# Editing a nanobody against the major vault protein of Digenea

The nanobody covered a surface of short strands and adjoining loops on the major vault protein of Digenea, where hydrophobic side chains lay among arginines and exposed backbone groups.

Target sequence, possibly a single domain: MEGHHKERCAVIRIAQYQYVHVFNENTNVTRLVLGPRTYVCLKDEKISVSPTNMISVPPMHSCLVENPILKSPSGDPVFDANGQVKLRLGCTEYRFHQDPFPLYPGEKLKSSVEKLPVVNTNQALCLRALVDFVDGDGLQRIAGQRWLFEGPGESHIISVS

Starting nanobody, 118 residues: QVQLVESGGGLVQAGGSLRLSCAASGSTISNLDIGWYRQAPGKQRDFLAVINIEGITDYADSVKGRFTISRDNAKNTAYLQMNSLKVEDTAVYYCAADRRDYQGYQYWGQGTQVTVSS

Modelled complex:
Amino acid sequence: MEGHHKERCAVIRIAQYQYVHVFNENTNVTRLVLGPRTYVCLKDEKISVSPTNMISVPPMHSCLVENPILKSPSGDPVFDANGQVKLRLGCTEYRFHQDPFPLYPGEKLKSSVEKLPVVNTNQALCLRALVDFVDGDGLQRIAGQRWLFEGPGESHIISVS
Amino acid sequence: QVQLVESGGGLVQAGGSLRLSCAASGSTISNLDIGWYRQAPGKQRDFLAVINIEGITDYADSVKGRFTISRDNAKNTAYLQMNSLKVEDTAVYYCAADRRDYQGYQYWGQGTQVTVSS
């Protein structure tokens, strides 16, 4: 007769480019845990999101994340006094080609990964930088800067204002 | 900021024993989950052993009964006792730590070479 003791001393293997969410029943805090690692849960913890592949955005694609995490000026996640990650609730954020990334607890992938808009001959987009970055032509763009992207070609900048 | 320094690696004959040390700084080791991993050239990094802040451990099947993870809070150091070493245990051994109050990062040591000769 076999006995299986669910959730006691749970051990989970998290592969490279995977993540889990772990809920602590005592504190009501949900944590992000990244692979590669083997994770041994505390007695009060359970897995709330099973191993999930990180989001991969290929070149010339973007996706939309709802409730993105609040970041400090140095770019690090901000946590409340209980250790729960803070979110920009109700906000959305476009993510472009970058290293694979996880969703923190409460972040949602609002759109699937999709190709950037293509501008045909005789068309143009008025673009505005939301953050400082270097565009696909190697030009430094400063937050708030506007420019015209004329076709033909694919735009990897989505203007929002 | 957590820093980890591994030591205790070296050359040992098959059947022998080594104890690896992982000295932590920047945090008390009692607040860290500590794991040991190894990587042979051209291979992926393999899990060996883990101890969480409650002292609960787990081991890879390939090392159960031969390897033992432990920690000494007074010395702020974790250990991997390796017995009955085999040539296939030859690799660079890494200590890893996770802070319970900080998400999205792991801390790794620089690694220590273990070479098991026949």
């Amino acid at each position: 007769m076999e006995g299986h003791h669910k959730e006691r001393c749970a051990v989970i293997r998290i592969a490279q480019y995977q993540y889990v969410h772990v809920f602590n029943e005592n504190t009501n805090v949900t944590r992000l845990v990244l692979g590669p690692r083997t994770y041994v849960c505390l007695k009060d913890e359970k897995i709330s999101v099973s191993p999930t592949n990180m989001i991969s955005v290929p070149p010339m694609h973007s996706c939309l994340v709802e409730n993105p995490i609040l970041k400090s000026p140095s770019g690090d996640p901000v946590f409340d006094a209980n250790g729960q990650v803070k979110l920009r609730l109700g906000c959305t954020e476009y993510r472009f080609h970058q290293d694979p990334f996880p969703l923190y607890p409460g972040e949602k992938l609002k759109s699937s990964v999709e190709k950037l808009p293509v501008v045909n001959t005789n068309q143009a987009l008025c673009l505005r930088a939301l953050v400082d970055f270097v565009d696909g032509d190697g030009l430094q763009r400063i937050a708030g800067q506007r420019w015209l992207f004329e076709g033909p070609g694919e735009s990897h900048i989505i203007s929002v204002s | 900021q957590v820093q980890l320094v591994e030591s205790g690696g070296g050359l040992v004959q098959a059947g022998g024993s080594l104890r690896l040390s992982c000295a932590a700084s920047g945090s008390t080791i009692s607040n860290l989950d500590i794991g040991w991993y190894r990587q042979a050239p051209g291979k992926q990094r393999d899990f060996l052993a883990v101890i969480n802040i409650e002292g609960i451990t787990d081991y890879a099947d390939s090392v159960k009964g031969r390897f033992t993870i432990s920690r000494d809070n007074a010395k702020n150091t974790a250990y991997l006792q390796m017995n009955s070493l085999k040539v296939e245990d030859t690799a660079v051994y890494y200590c890893a730590a996770d802070r319970r109050d900080y998400q999205g990062y792991q801390y790794w040591g620089q690694g220590t070479q273990v070479t098991v000769s026949s």

Structures and binding effects were all predicted by computation, with no experimental measurements behind them. Numbering runs sequentially along each chain, without an antibody scheme. Each design was compared with the parent sequence, meaning the best one up to that point, and edited residues are always the binder's.

## Glu54 to Gln

Glu54, in CDR2, rested against target Leu42 and hydrogen-bonded to the backbone of target Lys43. The predicted effect was neutral, and the edit was not kept. Gln made both contacts, suggesting that neither needed a negative charge.

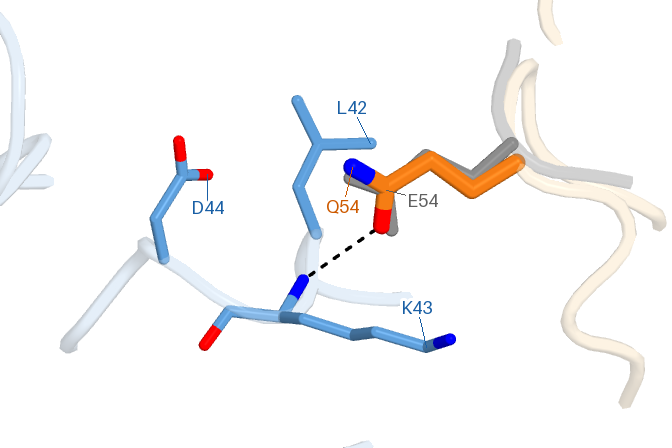
Glu54 to Gln beside target Leu42, Lys43 and Asp44, with the old side chain gray, the new one orange and target residues blue. Throughout, dashed lines are the polar contacts of just the one model drawn; the text goes by what most predictions agree on, which may be fewer bonds.

## Glu54 to Gln and Gln106 to Tyr

The same edit was paired with one in CDR3, where Gln106 lay against target Arg37 and hydrogen-bonded to the target backbone at Leu34 and Pro36. The calculation favored this design, which became the parent sequence. Tyr106 gave up those hydrogen bonds but stayed against the arginine, whose flat, charged end suits an aromatic ring. Since Gln54 alone had been neutral, the tyrosine probably supplied the gain.

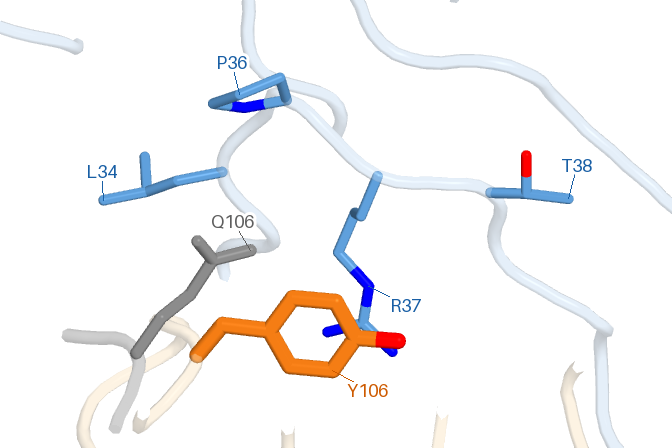
Gln106 to Tyr, with target Leu34, Pro36, Arg37 and Thr38.

## Asp33 to Thr and Tyr106 to Leu

Asp33, in CDR1, only grazed target Arg37, Tyr39 and Val40, while Tyr106 leaned on that arginine. The predicted effect was negative. Leu106 still packed there, and Thr33 brushed the arginine alone. Losing either the ring or the nearby negative charge could have been responsible.

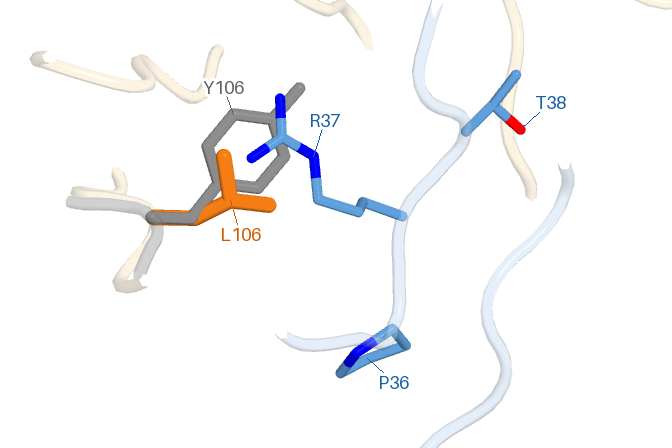
Tyr106 to Leu, with target Pro36, Arg37 and Thr38.

## Gln54 to Leu and Tyr105 to Glu

Gln54 touched target Leu42 and the Lys43 backbone, and Tyr105 of CDR3 hardly reached target Leu34. This pair was strongly disfavored by the calculation. Leu54 kept the packing but lost the hydrogen bond, Glu105 found no lasting partner, and binder Asn52 lost its bond to the backbone of target Val40. Weaker anchoring of CDR2 was one plausible cause, though the edits were not separated.

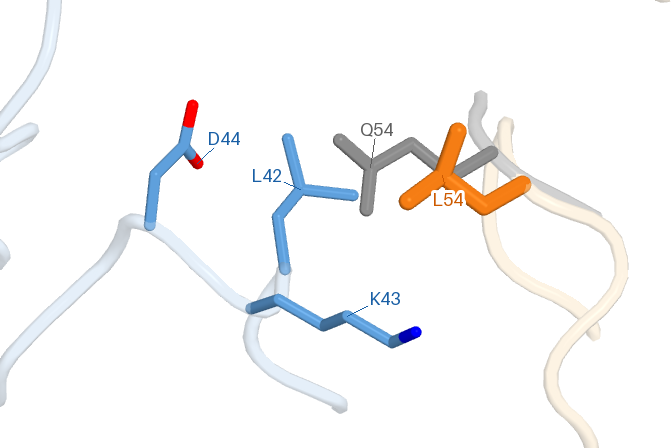
Gln54 to Leu, with target Leu42, Lys43 and Asp44.

## Asp33 to Pro and Asp58 to Trp

Asp33 lay at the fringe of target Arg37, Tyr39 and Val40, and Asp58 of CDR2 sat against target Val11. The predicted effect was strongly negative. No reliable binding arrangement emerged, so there were no new contacts to interpret. Proline may have strained the backbone, or tryptophan may have been too large.

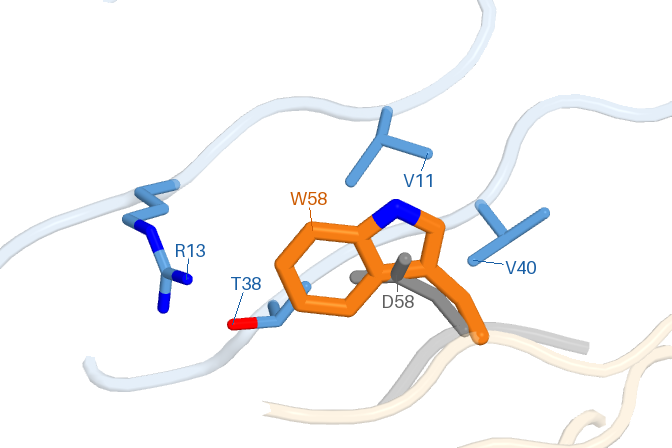
Asp58 to Trp, laid onto the earlier design's pose, with target Val11, Arg13, Thr38 and Val40.

## Asp33 to Gly and Tyr102 to Arg

Here the lightly engaged Asp33 changed together with Tyr102 of CDR3, which packed against target Phe79 and Gly83. The calculation disfavored the result. Neither new residue held a steady contact with the target. Losing the aromatic packing was a likely cost, but the glycine may have contributed.

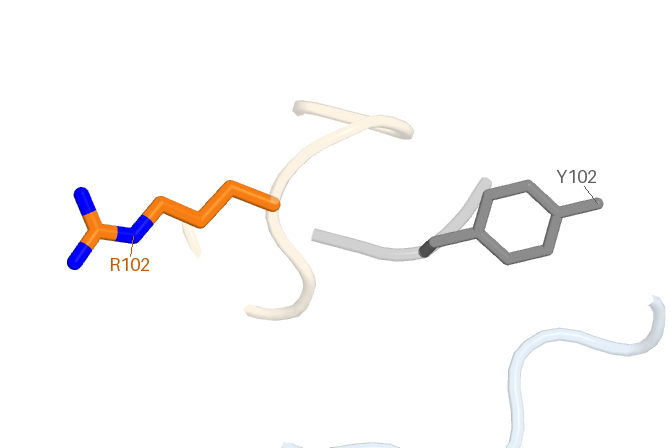
Tyr102 to Arg, with the old binder laid onto the new pose and no target residue near enough to draw.

## Ile53 to Phe and Gly104 to Phe

Ile53 of CDR2 packed against target Leu42, and Gly104 of CDR3 made a backbone-to-backbone hydrogen bond with target Leu34. The predicted effect was negative and large. The complex could not be modelled with confidence, perhaps because one or both rings crowded a close-fitting site.

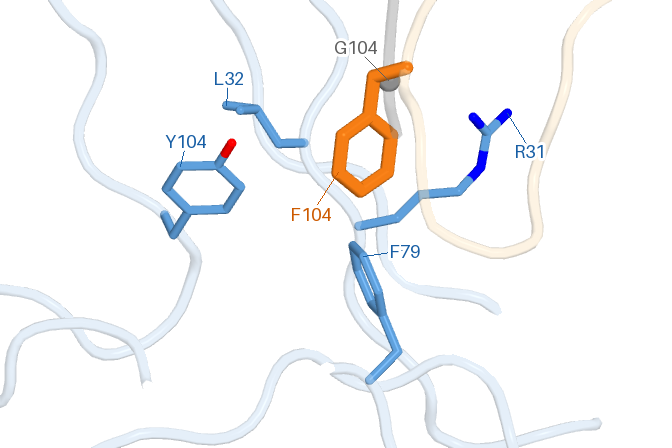
Gly104 to Phe, with target Arg31, Leu32, Phe79 and Tyr104.

## Gly104 to Pro

This design changed only the glycine whose backbone bonded to target Leu34. It was favored by the calculation, and Pro104 joined the parent sequence. The hydrogen bond disappeared, but the proline ring packed against target Leu32 and Leu34. A compact hydrophobic contact, possibly helped by a stiffer loop, apparently outweighed the loss.

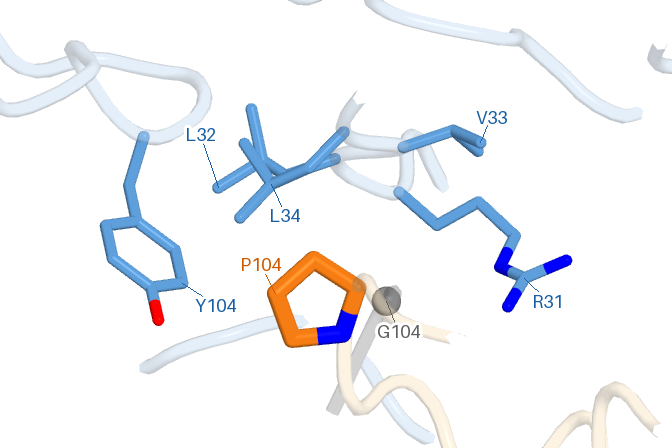
Gly104 to Pro, with target Arg31, Leu32, Val33, Leu34 and Tyr104.

## Tyr102 to Lys

Tyr102 still rested on target Phe79 and Gly83. Replacing it had a negative predicted effect. Lysine, like arginine earlier, found no stable partner, suggesting that this patch suited a ring better than a flexible, positively charged chain.

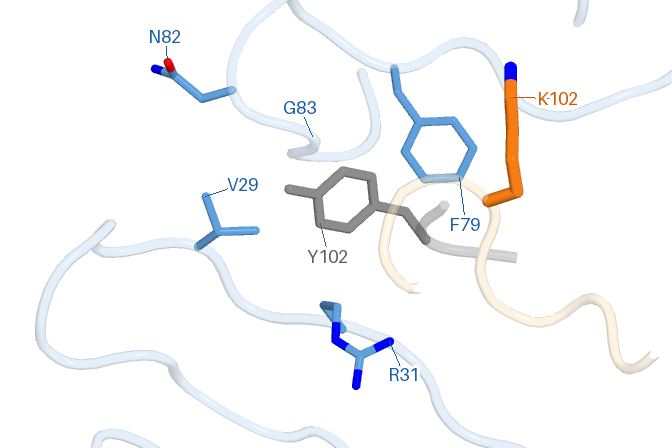
Tyr102 to Lys, with target Arg31, Phe79, Asn82 and Gly83.

## Tyr106 to Gln

This edit returned the tyrosine lying against target Arg37 to the starting residue. The calculation disfavored the reversal. Gln106 still touched the arginine but did not recover its original backbone hydrogen bonds. Binder Tyr37 also lost its bond to the backbone of target Thr38, and binder Asp98 its salt bridge to target Arg31. As a single edit, this supported crediting the tyrosine for the earlier gain.

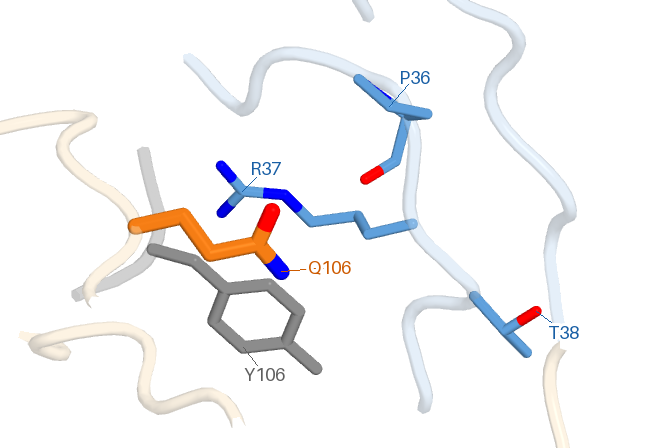
Tyr106 to Gln, with target Pro36, Arg37 and Thr38.

## Tyr106 to Gly

The side chain covering target Arg37 was next removed altogether. The predicted effect was strongly negative. Glycine scarcely reached the arginine and fared worse than glutamine, consistent with a position that rewarded side-chain packing, particularly by a ring.

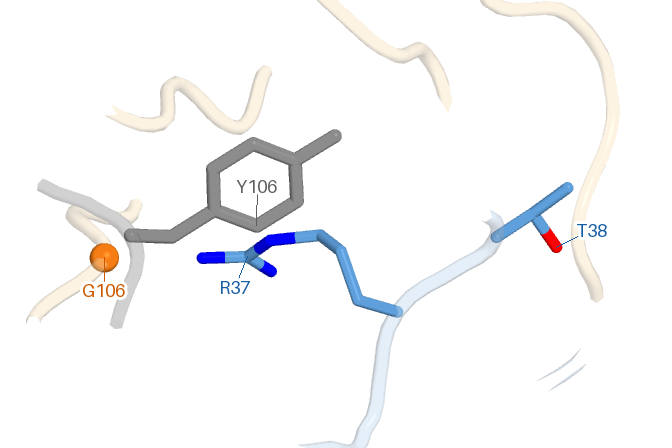
Tyr106 to Gly, with target Arg37 and Thr38.

## Ile53 to Phe and Gln54 to Trp

Both original residues lay against target Leu42, and Gln54 also bonded to the target's Lys43 backbone. The calculation heavily disfavored this design and gave it no dependable placement on the target. Two adjacent rings may have overfilled the site. Phe53 had now appeared twice with this result, but never alone.

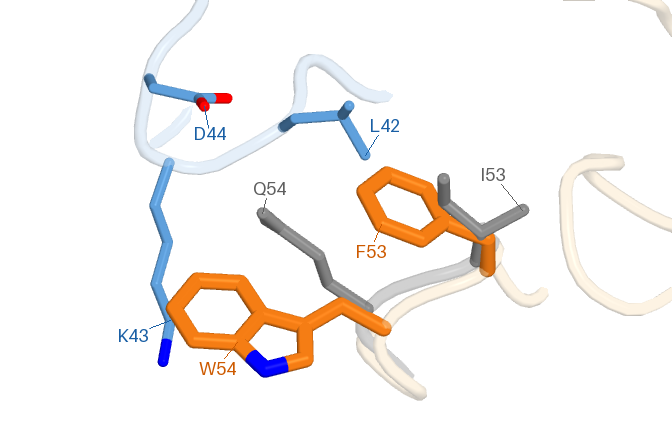
Ile53 to Phe and Gln54 to Trp, laid onto the earlier design's pose, with target Leu42, Lys43 and Asp44.

## Arg100 to Tyr and Gln103 to His

In CDR3, Arg100 formed a salt bridge with target Glu45, hydrogen-bonded to Tyr39 and packed on Leu42, although it sat near the like charge of Arg31. Gln103 touched target Phe79. A large negative effect was predicted, and the binding mode was left uncertain. Dismantling the arginine's network was a plausible cause, though the histidine could not be excluded.

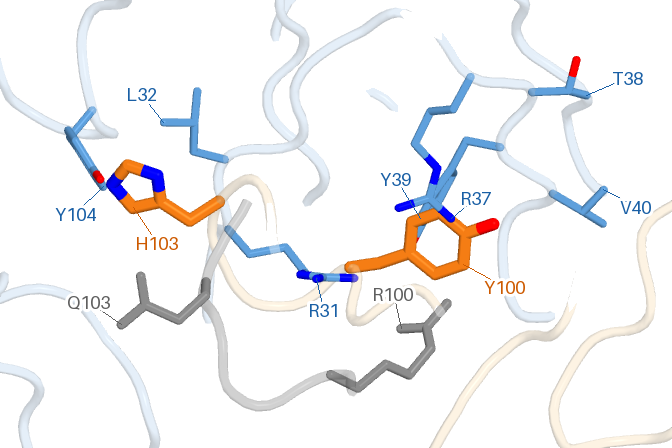
Arg100 to Tyr and Gln103 to His, laid onto the earlier design's pose, with target Arg31, Leu32, Arg37, Tyr39 and Val40.

## Pro104 to Phe

Pro104 nestled against target Leu32 and Leu34. The edit was strongly disfavored by the calculation. Phenylalanine touched both leucines and also reached the target's own Tyr104, so the contacts did not explain the result. Because glycine and proline both did better, excess bulk or an altered loop shape seemed likely.

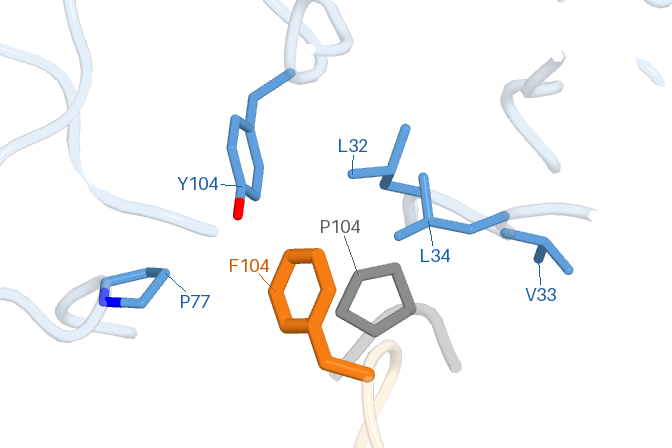
Pro104 to Phe, with target Leu32, Val33, Leu34, Pro77 and Tyr104.

## Asp58 to Ser

In this parent sequence, Asp58 touched target Val11 and formed a salt bridge with target Arg13. The predicted effect was essentially nil, and the aspartate stayed. Serine kept only the valine contact, implying that the salt bridge contributed little.

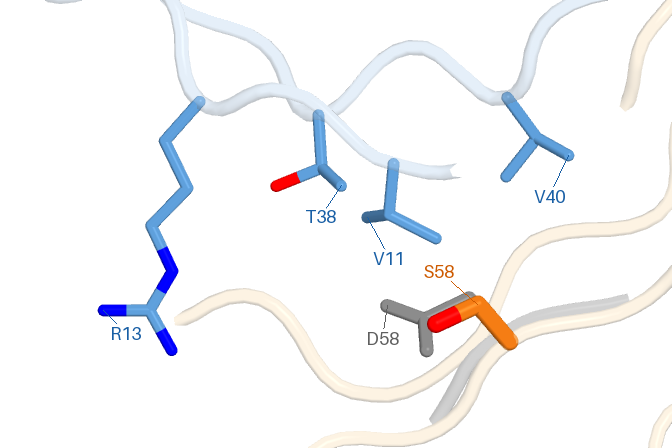
Asp58 to Ser, with target Val11, Arg13, Thr38 and Val40.

## Asp33 to Glu

Asp33 remained in only glancing contact with target Arg37, Tyr39 and Val40. The calculation disfavored lengthening it, even though Glu33 formed a salt bridge with the arginine. The contacts offered no explanation, but the longer chain may have been costly to fix in place.

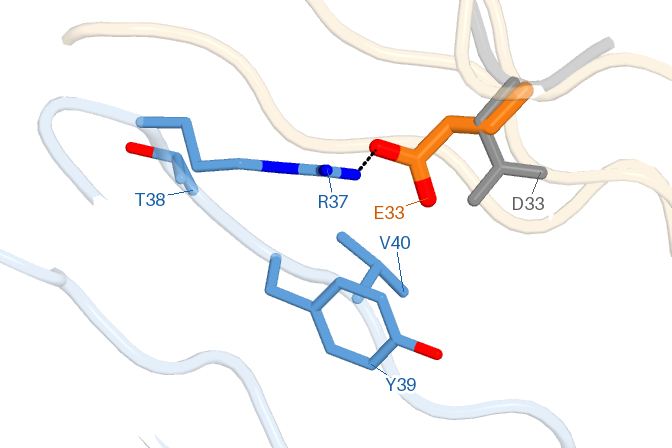
Asp33 to Glu, with target Arg37, Thr38, Tyr39 and Val40.

## Asp98 to Gln and Asp101 to Tyr

In CDR3, Asp98 formed salt bridges with target Arg31 and Arg37 and packed against the latter, whereas Asp101 had no consistent partner. The predicted effect was positive, and both edits were kept. Gln98 packed against and hydrogen-bonded to target Arg37, which now formed a salt bridge with binder Asp33. Tyr101 lay on target Arg31 and hydrogen-bonded to target Glu45, while binder Arg100 no longer sat close to Arg31. The new contacts and reduced repulsion may both have helped, but neither edit was tested alone.

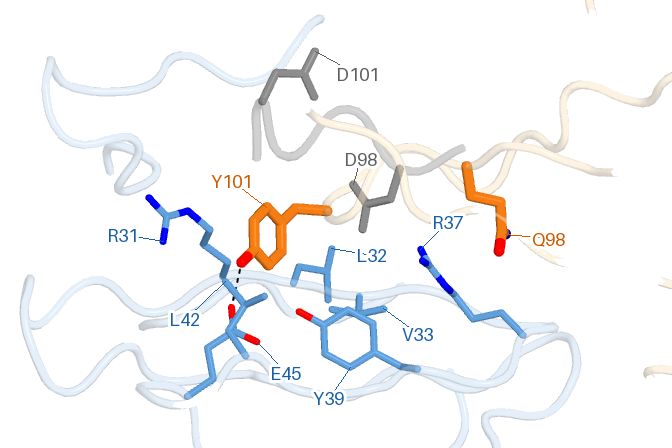
Asp98 to Gln and Asp101 to Tyr, with target Arg31, Arg37, Tyr39, Leu42 and Glu45.

## The resulting nanobody

That design was the best overall, carrying Gln54, Gln98, Tyr101, Pro104 and Tyr106. The calculation favored it over the start by a wide margin and modelled its interface with confidence. In that model, Tyr106 was hydrogen-bonded to the backbone of target Pro36, and its packing on Arg37 was no longer evident, so the exact role of the ring remained uncertain.

Final sequence: QVQLVESGGGLVQAGGSLRLSCAASGSTISNLDIGWYRQAPGKQRDFLAVINIQGITDYADSVKGRFTISRDNAKNTAYLQMNSLKVEDTAVYYCAAQRRYYQPYYYWGQGTQVTVSS

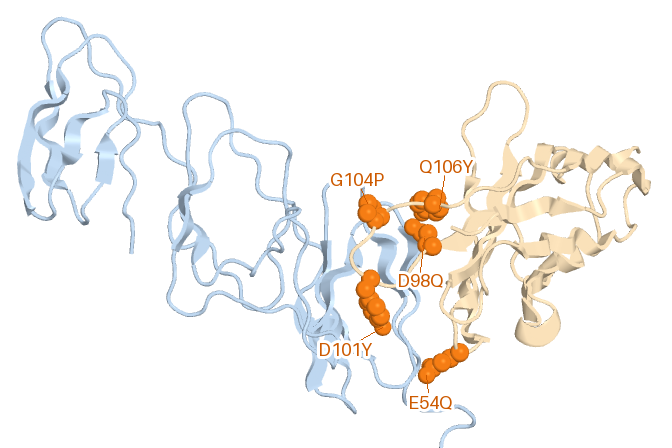
The final complex, with the target pale blue, the binder pale orange and side chains that differ from the start as orange spheres.

## What this target wants from a binder

In CDR3, the predictions favored tyrosine at binder position 106, near target Pro36 and Arg37, and at 102, against target Phe79. They preferred a compact proline at 104, beside target Leu34. Gln98 and Tyr101 were favored as a pair, engaging target Arg37, Arg31 and Glu45, and the best design retained Arg100 bridging to that glutamate.

In CDR2, the favored designs kept Asn52 bonded to the target backbone at Val40 and Cys41, with Ile53 against target Leu42. Position 54 accepted Glu or Gln, each able to bond to the backbone of target Lys43, and position 58 accepted Asp or Ser.

The predictions argued against Phe at binder position 104, positive charges at 102, Gly or Gln at 106, and replacing Asp33. Large rings in CDR2 were also disfavored, although they were tested only in paired edits. Close fit appeared to matter more to predicted binding than adding salt bridges.